The target is a gamma-glutamylcyclotransferase AIG2-like domain-containing protein from Bacteroidota.

Target sequence: MQTSHLFVYGSLLSGFQSQAYEYIRKYFRLLGEATVNGTMYDMGEFPVVVPQKTGRVVRGELYQIINENEFSFAMAQLDDYEGLYPEEGEAVYYEREAVDVSFNNETLTAWVYWYNRDVSEKRIVESGDMREYLKGNKA

Starting nanobody (VHH) binder, numbered sequentially along the chain: QVQLQESGGGLVQAGGSLRLSCAVSGIAVSSFSMYWYRQAPGKQRELVAIIITGGYTYYADSAKGRFTISRDNTKNTVYLQMDNLKPEDTAVYYCNAFKNRVHYWGQGTQVTVSS

Here is the predicted structure of the unmutated complex.
């Protein structure tokens, strides 16, 4: 599945203004809020999202590449940020997949970074929304 | 302590070539993604080339077909071969090492392309 759309749900969200977000804004434009089928887990300090089909959705943002010719170059930077280029023997915590997302009551294909380690003992974040998670988060 | 030192910049006529070098100490270039950025006067810094830990390379649209990033692991050095240079390539070029969401920067080398 091929697409030049990107769905984000964590540190890349526009409201966080991370350095990684600053790089994304150079290559992608924000289309708006969207959802993807998946399950958000509380890892203690930071939530993660996995592609488990539990009937839940994850809320995030949908982006579109500004210049199609730069897509591979932009994604190489994001893949590197997410740790997809390990040395031999290094752990890999994320992978990306092109999946259907819901945006404005339409279905679009977008890339999503999934957490790919064990979550079996972690609590589900029922809202599926990192911003709601952080509002409710107490130290 | 991580140090990156660029060299090989200078003045060159349009159509010419330059090879930039980035000598690295404190880390192994084979263990990091290595980036070349440039910054022209009055412009924001831009990424022009990447070589990732596995050796695959990626280029900005403005550099494709003209620039080649490479590395020599035995000399712990990264190169940027720049061919068919244009006045628009005039900038300070910076070497950068990236791993685990941390960037290490060199001090830069000036490239000036005359028409």
């Amino acid at each position: 599945m091929q697409t030049s759309h990107l769905f984000v749900y964590g540190s890349l969200l526009s409201g966080f203004q991370s350095q990684a977000y600053e790089y994304i804004r150079k290559y992608f434009r924000l289309l708006g809020e969207a959802t993807v089928n998946g399950t958000m887990y509380d890892m203690g300090e930071f939530p993660v999202v996995v592609p488990q089909k539990t009937g839940r959705v994850v809320r995030g943002e949908l982006y579109q590449i500004i210049n199609e010719n730069e897509f591979s170059f932009a994604m190489a930077q994001l893949d590197d940020y997410e740790g997809l280029y390990p040395e031999e023997g290094e752990a890999v915590y994320y992978e990306r997949e092109a999946v259907d997302v819901s945006f404005n009551n339409e279905t679009l294909t977008a890339w999503v970074y999934w957490y790919n380690r064990d979550v079996s003992e972690k609590r589900i974040v029922e809202s599926g929304d990192m911003r709601e998670y952080l509002k409710g988060n107490k130290a | 302590q991580v140090q990156l030192q660029e060299s090989g910049g200078g003045l060159v006529q349009a159509g010419g070539s330059l090879r930039l070098s980035c000598a690295v100490s404190g880390i192994a270039v084979s263990s990091f993604s290595m980036y070349w950025y440039r910054q022209a006067p009055g412009k924001q810094r831009e990424l022009v080339a990447i070589i990732i830990t596995g050796g695959y390379t990626y280029y900005a649209d403005s550099a494709k077909g003209r620039f080649t990033i490479s590395r020599d692991n035995t000399k712990n050095t990264v190169y940027l071969q720049m061919d068919n240079l244009k006045p628009e390539d005039t900038a300070v070029y910076y070497c950068n090492a990236f791993k685990n969401r941390v960037h290490y920067w060199g001090q830069g080398t000036q490239v000036t392309v005359s028409s």

Every structure and every effect on binding described here is predicted by computation, and none has been measured.

## Lys99 to Arg

Lys99, in the binder's CDR3, forms salt bridges with the target's Glu87 and Glu90. With Arg in its place, the variant ranks worse than the starting sequence, which remains the working design. Arg keeps these salt bridges and also lies against Glu87, so the contacts do not explain the loss. Positive charge alone seems not to be all that matters here.

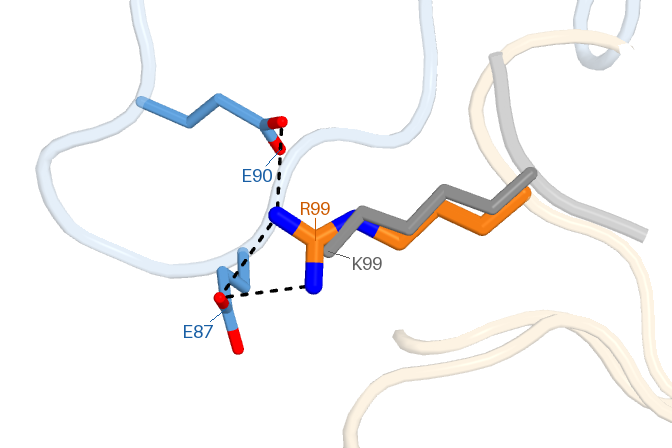
Lys99 to Arg beside target Glu87 and Glu90, with the old side chain in gray, the new one in orange and target residues in blue. Each close-up shows one of several predicted models, with close polar atoms joined by dashes; a bond that most other predictions lack is treated as absent in the text.

## Phe98 to Gly

The neighboring CDR3 residue, Phe98, rests its ring against the target's helical Asp80 and Tyr81. Changing it to Gly makes predicted binding far weaker. The variant cannot be placed reliably on the target, so its contacts are unknown. Removing the ring probably costs buried surface, and Gly may also loosen the loop.

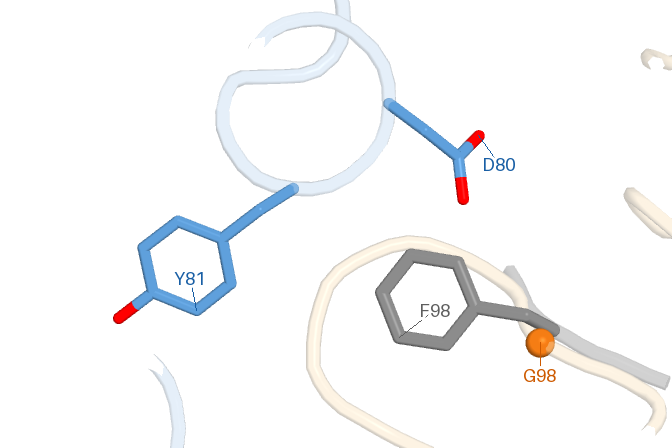
Phe98 to Gly, with target Asp80 and Tyr81.

## Arg101 to Leu

Arg101 in CDR3 leans on the target's Tyr81, hydrogen bonds to its backbone and pairs with the charge of target Glu82. Substituting Leu is predicted to be neutral, and Arg stays. The binder adopts a different pose, in which Leu meets target Ala20, Tyr23 and Tyr81. Nonpolar contact may make up for the lost polar bonds, although the change of pose makes that hard to judge.

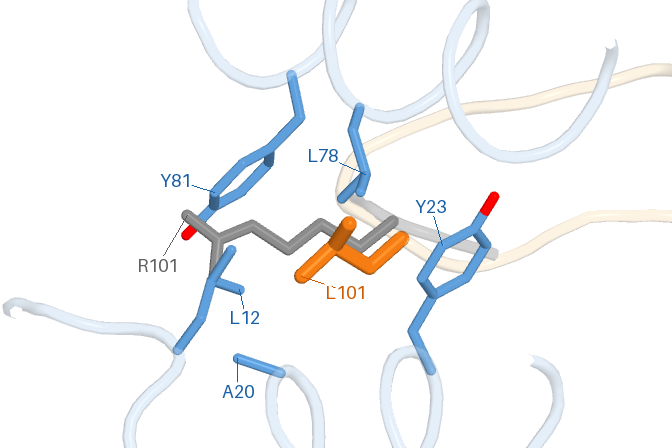
Arg101 to Leu, with the old binder laid onto the new pose near target Ala20, Tyr23 and Tyr81.

## Ile52 to Thr

Ile52, in CDR2, sits against Tyr85 in a target loop. The Thr variant ranks worse and is dropped. Thr still touches Tyr85, and the binder's Thr53 gains a hydrogen bond to the backbone of target Pro86. A likely cost is the hydroxyl, which is harder to strip of water than a hydrocarbon group and may suit the tyrosine ring less well.

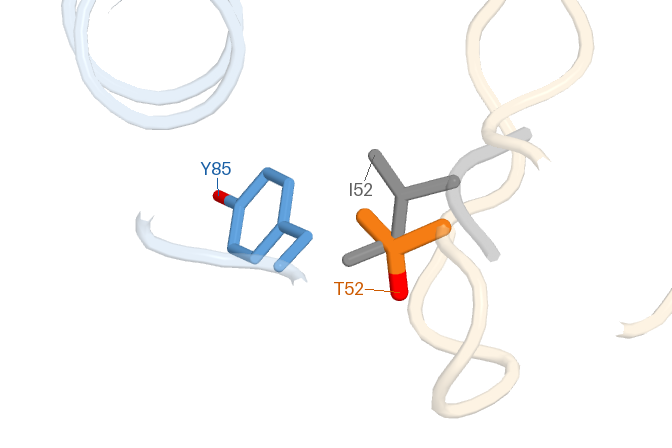
Ile52 to Thr, next to target Tyr85.

## Ser31 to Thr

In CDR1, Ser31 hydrogen bonds to the target's Glu87. Replacing it with Thr leaves predicted binding about the same, so the working design keeps Ser. Thr touches Glu87 without making the hydrogen bond, which suggests either that the bond is worth little or that the new contact offsets its loss.

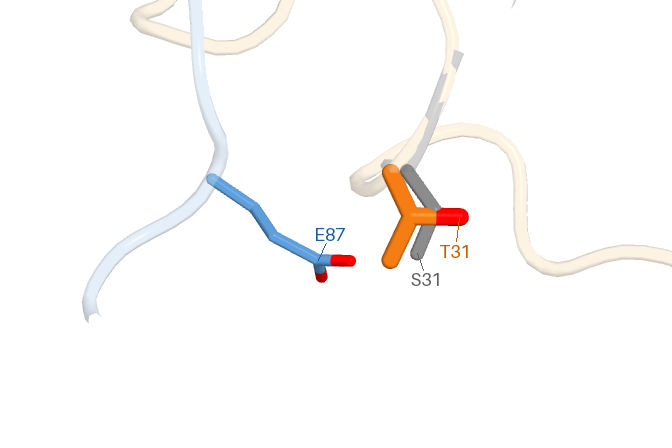
Ser31 to Thr, beside target Glu87.

## Phe98 to Trp

This substitution puts Trp in place of the binder's Phe98, enlarging the ring that contacts target Asp80 and Tyr81. It is predicted to be strongly deleterious, and no dependable bound arrangement emerges. Taken with the Gly result, this suggests a space of fairly definite shape, which needs filling but may not admit the bulkier indole.

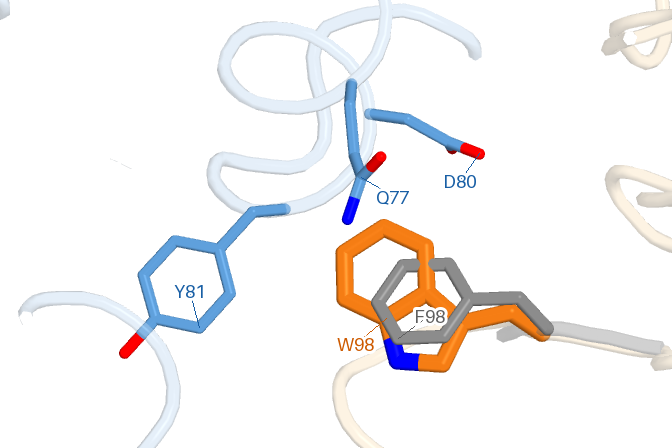
Phe98 to Trp, with target Gln77, Asp80 and Tyr81.

## Ser33 to Asn

Ser33 in CDR1 hydrogen bonds to the target's Asp80, as does the binder's Tyr35. With Asn at position 33, the variant ranks far worse. Its placement on the target is too uncertain for contacts to be assigned. Asn can also donate hydrogen bonds, but its longer, broader side chain may not fit where the small hydroxyl meets Asp80.

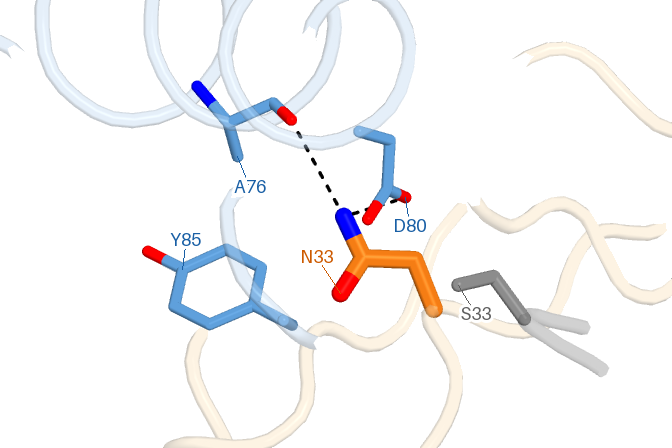
Ser33 to Asn, near target Ala76, Asp80 and Tyr85.

## Thr53 to Val

Thr53, in CDR2, hydrogen bonds to the backbone of target Tyr85. Val has nearly the same shape, with a methyl in place of the hydroxyl. Predicted binding is stronger, and this variant becomes the working design. Val gives up the hydrogen bond and settles against target Glu87. The bond may have barely repaid the cost of taking the hydroxyl out of water, whereas Val can plausibly cover the glutamate's hydrocarbon stem without that penalty.

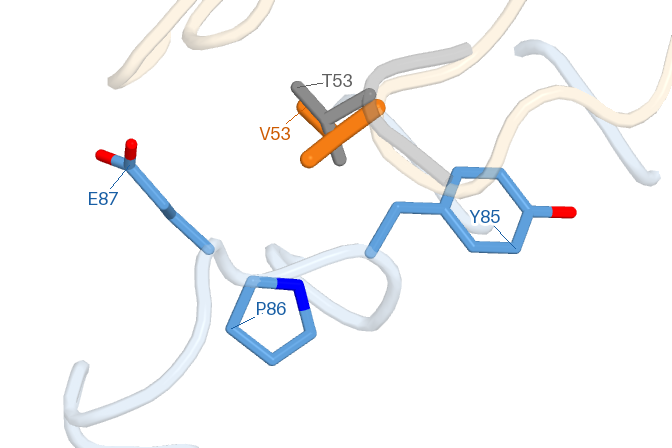
Thr53 to Val, alongside target Tyr85, Pro86 and Glu87.

## Ser33 to Arg

The binder's Ser33, a hydrogen bond partner of target Asp80, now becomes the long, positively charged Arg. Predicted binding is far weaker than for the working design, and the variant has no trustworthy pose. Although Arg could in principle pair with an aspartate, the likelier reading, as with Asn, is that there is too little room.

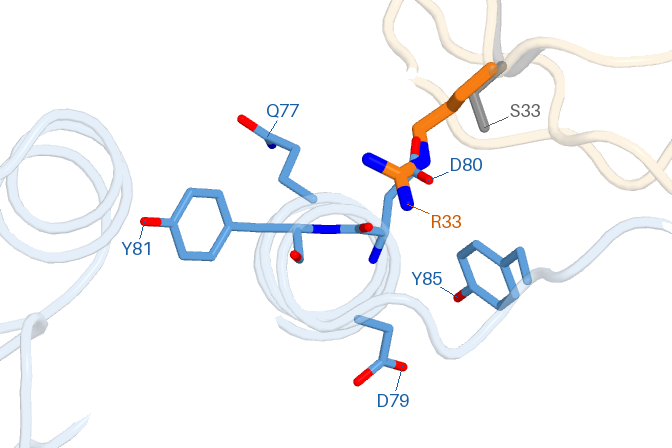
Ser33 to Arg, with the variant laid onto the earlier design's pose near target Gln77, Asp79, Asp80, Tyr81 and Tyr85.

## Ile52 to Val

Changing the binder's Ile52 to Val trims one carbon from the side chain that touches target Tyr85. The variant ranks better, so Val52 joins Val53 in the working design. Val maintains the contact, and the binder's Tyr58 gains a hydrogen bond to the same tyrosine. The shorter side chain may let the two tyrosines line up. Since the similarly sized Thr ranks worse, albeit before position 53 changes, staying nonpolar appears to matter as well.

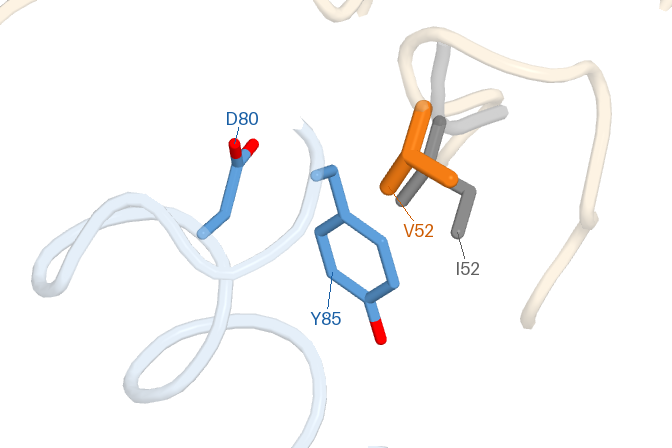
Ile52 to Val, with target Asp80 and Tyr85.

## Ser31 to Arg

Here Arg replaces the binder's Ser31, whose hydroxyl bonds to target Glu87. The variant ranks about level with the working design and is not carried forward. Arg lies along Glu87 and forms a salt bridge with it. That pairing may add little because the binder's Lys99 already engages this glutamate, or because holding a flexible side chain still has a cost of its own.

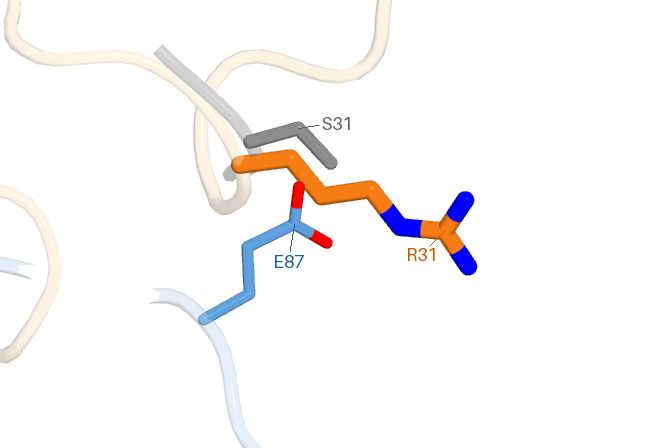
Ser31 to Arg, next to target Glu87.

## Tyr59 to His

Tyr59, in CDR2, only grazes the target's Phe73. Its replacement by His is predicted to be neutral, and Tyr is retained. The smaller, more polar ring has the same marginal contact with Phe73, probably too little for its chemistry to count.

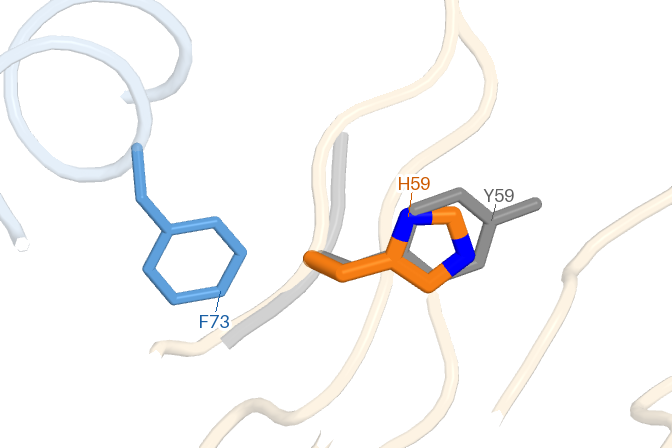
Tyr59 to His, near target Phe73.

## Tyr56 to Asn

Tyr56, also in CDR2, has no consistent contact with the target. Substituting Asn is predicted to be beneficial, and the working design takes Asn56 alongside Val52 and Val53. Asn makes no lasting contact either, so the interface offers no direct explanation. An effect on the shape of CDR2 is possible, since Asn is often comfortable in turns, but that is conjecture.

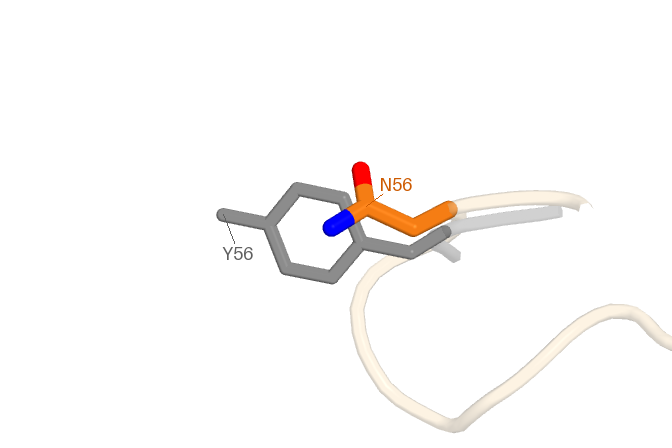
Tyr56 to Asn, with no target residue close enough to be drawn.

## Tyr59 to Phe

This variant changes the binder's Tyr59 to Phe, removing the hydroxyl from a residue at the fringe of target Phe73. Predicted binding is essentially unchanged, and the working design stays as it is. Phe likewise just brushes Phe73. Together with the His result, this suggests that the choice of ring matters little here.

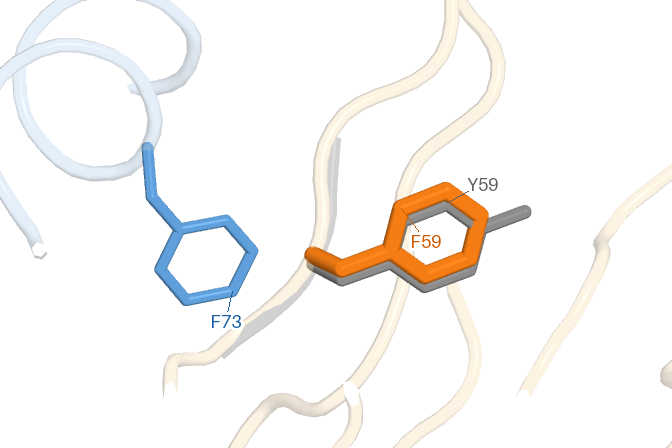
Tyr59 to Phe, with target Phe73.

## Ser33 to Pro

Changing the binder's Ser33 to Pro puts a compact ring where a hydroxyl hydrogen bonds to target Asp80. The substitution is predicted to be strongly deleterious, so Ser remains. The modelling does not settle on a credible complex, leaving the new contacts unknown. Pro cannot donate the hydrogen bond and may also distort the backbone. With Asn and Arg faring as badly, this position seems to need both the small size and the hydroxyl of Ser.

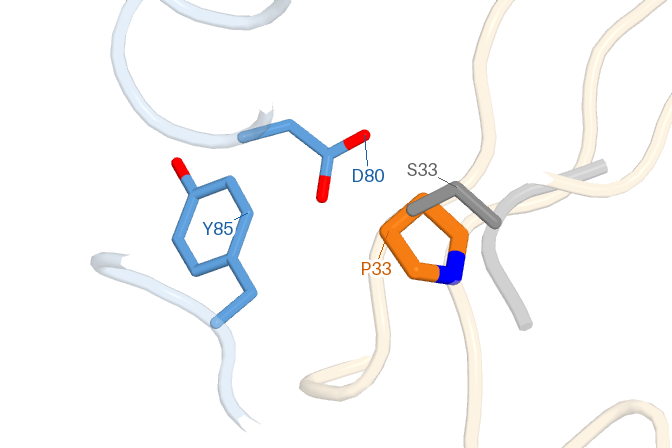
Ser33 to Pro, near target Asp80 and Tyr85.

## Phe98 to Leu

Leu takes the place of the binder's Phe98, offering a branched hydrocarbon where the ring meets target Asp80 and Tyr81. The variant ranks worse, and Phe is kept. Leu still reaches Asp80 but loses Tyr81, and elsewhere the binder's Asp61 loses its contact with target Glu70. The penalty is milder than with Gly or Trp, consistent with Leu fitting the space but filling only part of it.

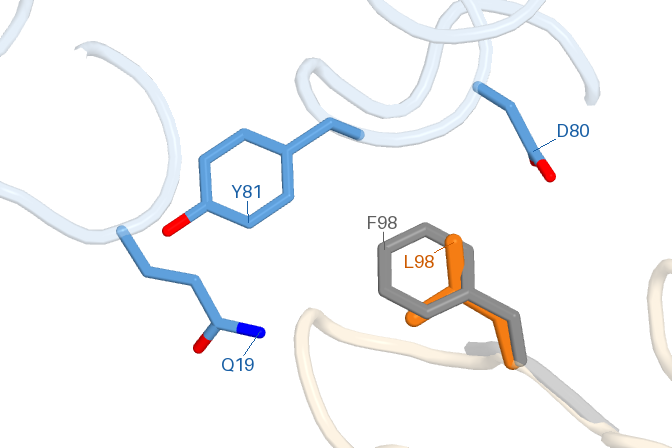
Phe98 to Leu, with target Gln19, Asp80 and Tyr81.

## The resulting design

The best design overall carries Ile52 to Val, Thr53 to Val and Tyr56 to Asn, all in CDR2. It ranks far better than the starting nanobody, and its interface is predicted with confidence.

Final sequence: QVQLQESGGGLVQAGGSLRLSCAVSGIAVSSFSMYWYRQAPGKQRELVAIIVVGGNTYYADSAKGRFTISRDNTKNTVYLQMDNLKPEDTAVYYCNAFKNRVHYWGQGTQVTVSS

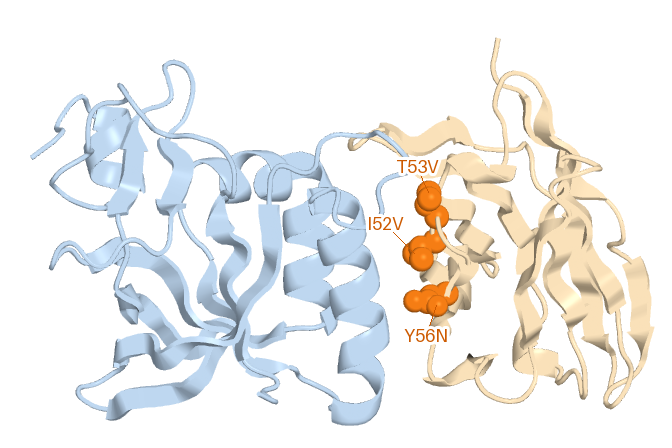
The whole final complex, with the target in pale blue, the binder in pale orange and the side chains that differ from the start as orange spheres.

## What the target favors

The predictions favor a close fit around the target's Asp80 and Tyr81. The binder's Ser33 and Tyr35 hydrogen bond to Asp80, while its Phe98 covers both target residues. Positions 33 and 98 are the most sensitive of those tested, and appear to need a small hydroxyl and a phenyl ring, respectively.

Along the target loop from Tyr85 to Glu90, the predictions favor compact nonpolar side chains at binder positions 52 and 53. In the final model both valines touch Tyr85, Val53 also meets Glu87, and the binder's Tyr58 hydrogen bonds to Tyr85. Lys is preferred over Arg at binder position 99 for pairing with the loop's glutamates. Asn is preferred over Tyr at binder position 56, for reasons the contacts leave open.

The target's Phe73 is surrounded by the binder's Leu47, Ile50, Tyr58 and Ala60, so the framework shares this hydrophobic patch with CDR2. Elsewhere, binder Asp61 touches target Glu70, binder Lys64 hydrogen bonds to the backbone of target Asn69, and binder His103 hydrogen bonds to target Tyr23. These positions, like Tyr35, are untested, so the case for keeping them rests on the modelled structure. Binder positions 31, 59 and 101 accept the substitutions tried without predicted gain, although Leu101 changes the pose.

In the binder, the predictions argue against a larger side chain or Pro at 33, against removing or enlarging the ring at 98 or exchanging it for Leu, and against polar Thr at 52 or 53. Although the site is acidic, none of the substitutions to Arg strengthens predicted binding, which suggests that fit is a better guide here than added charge.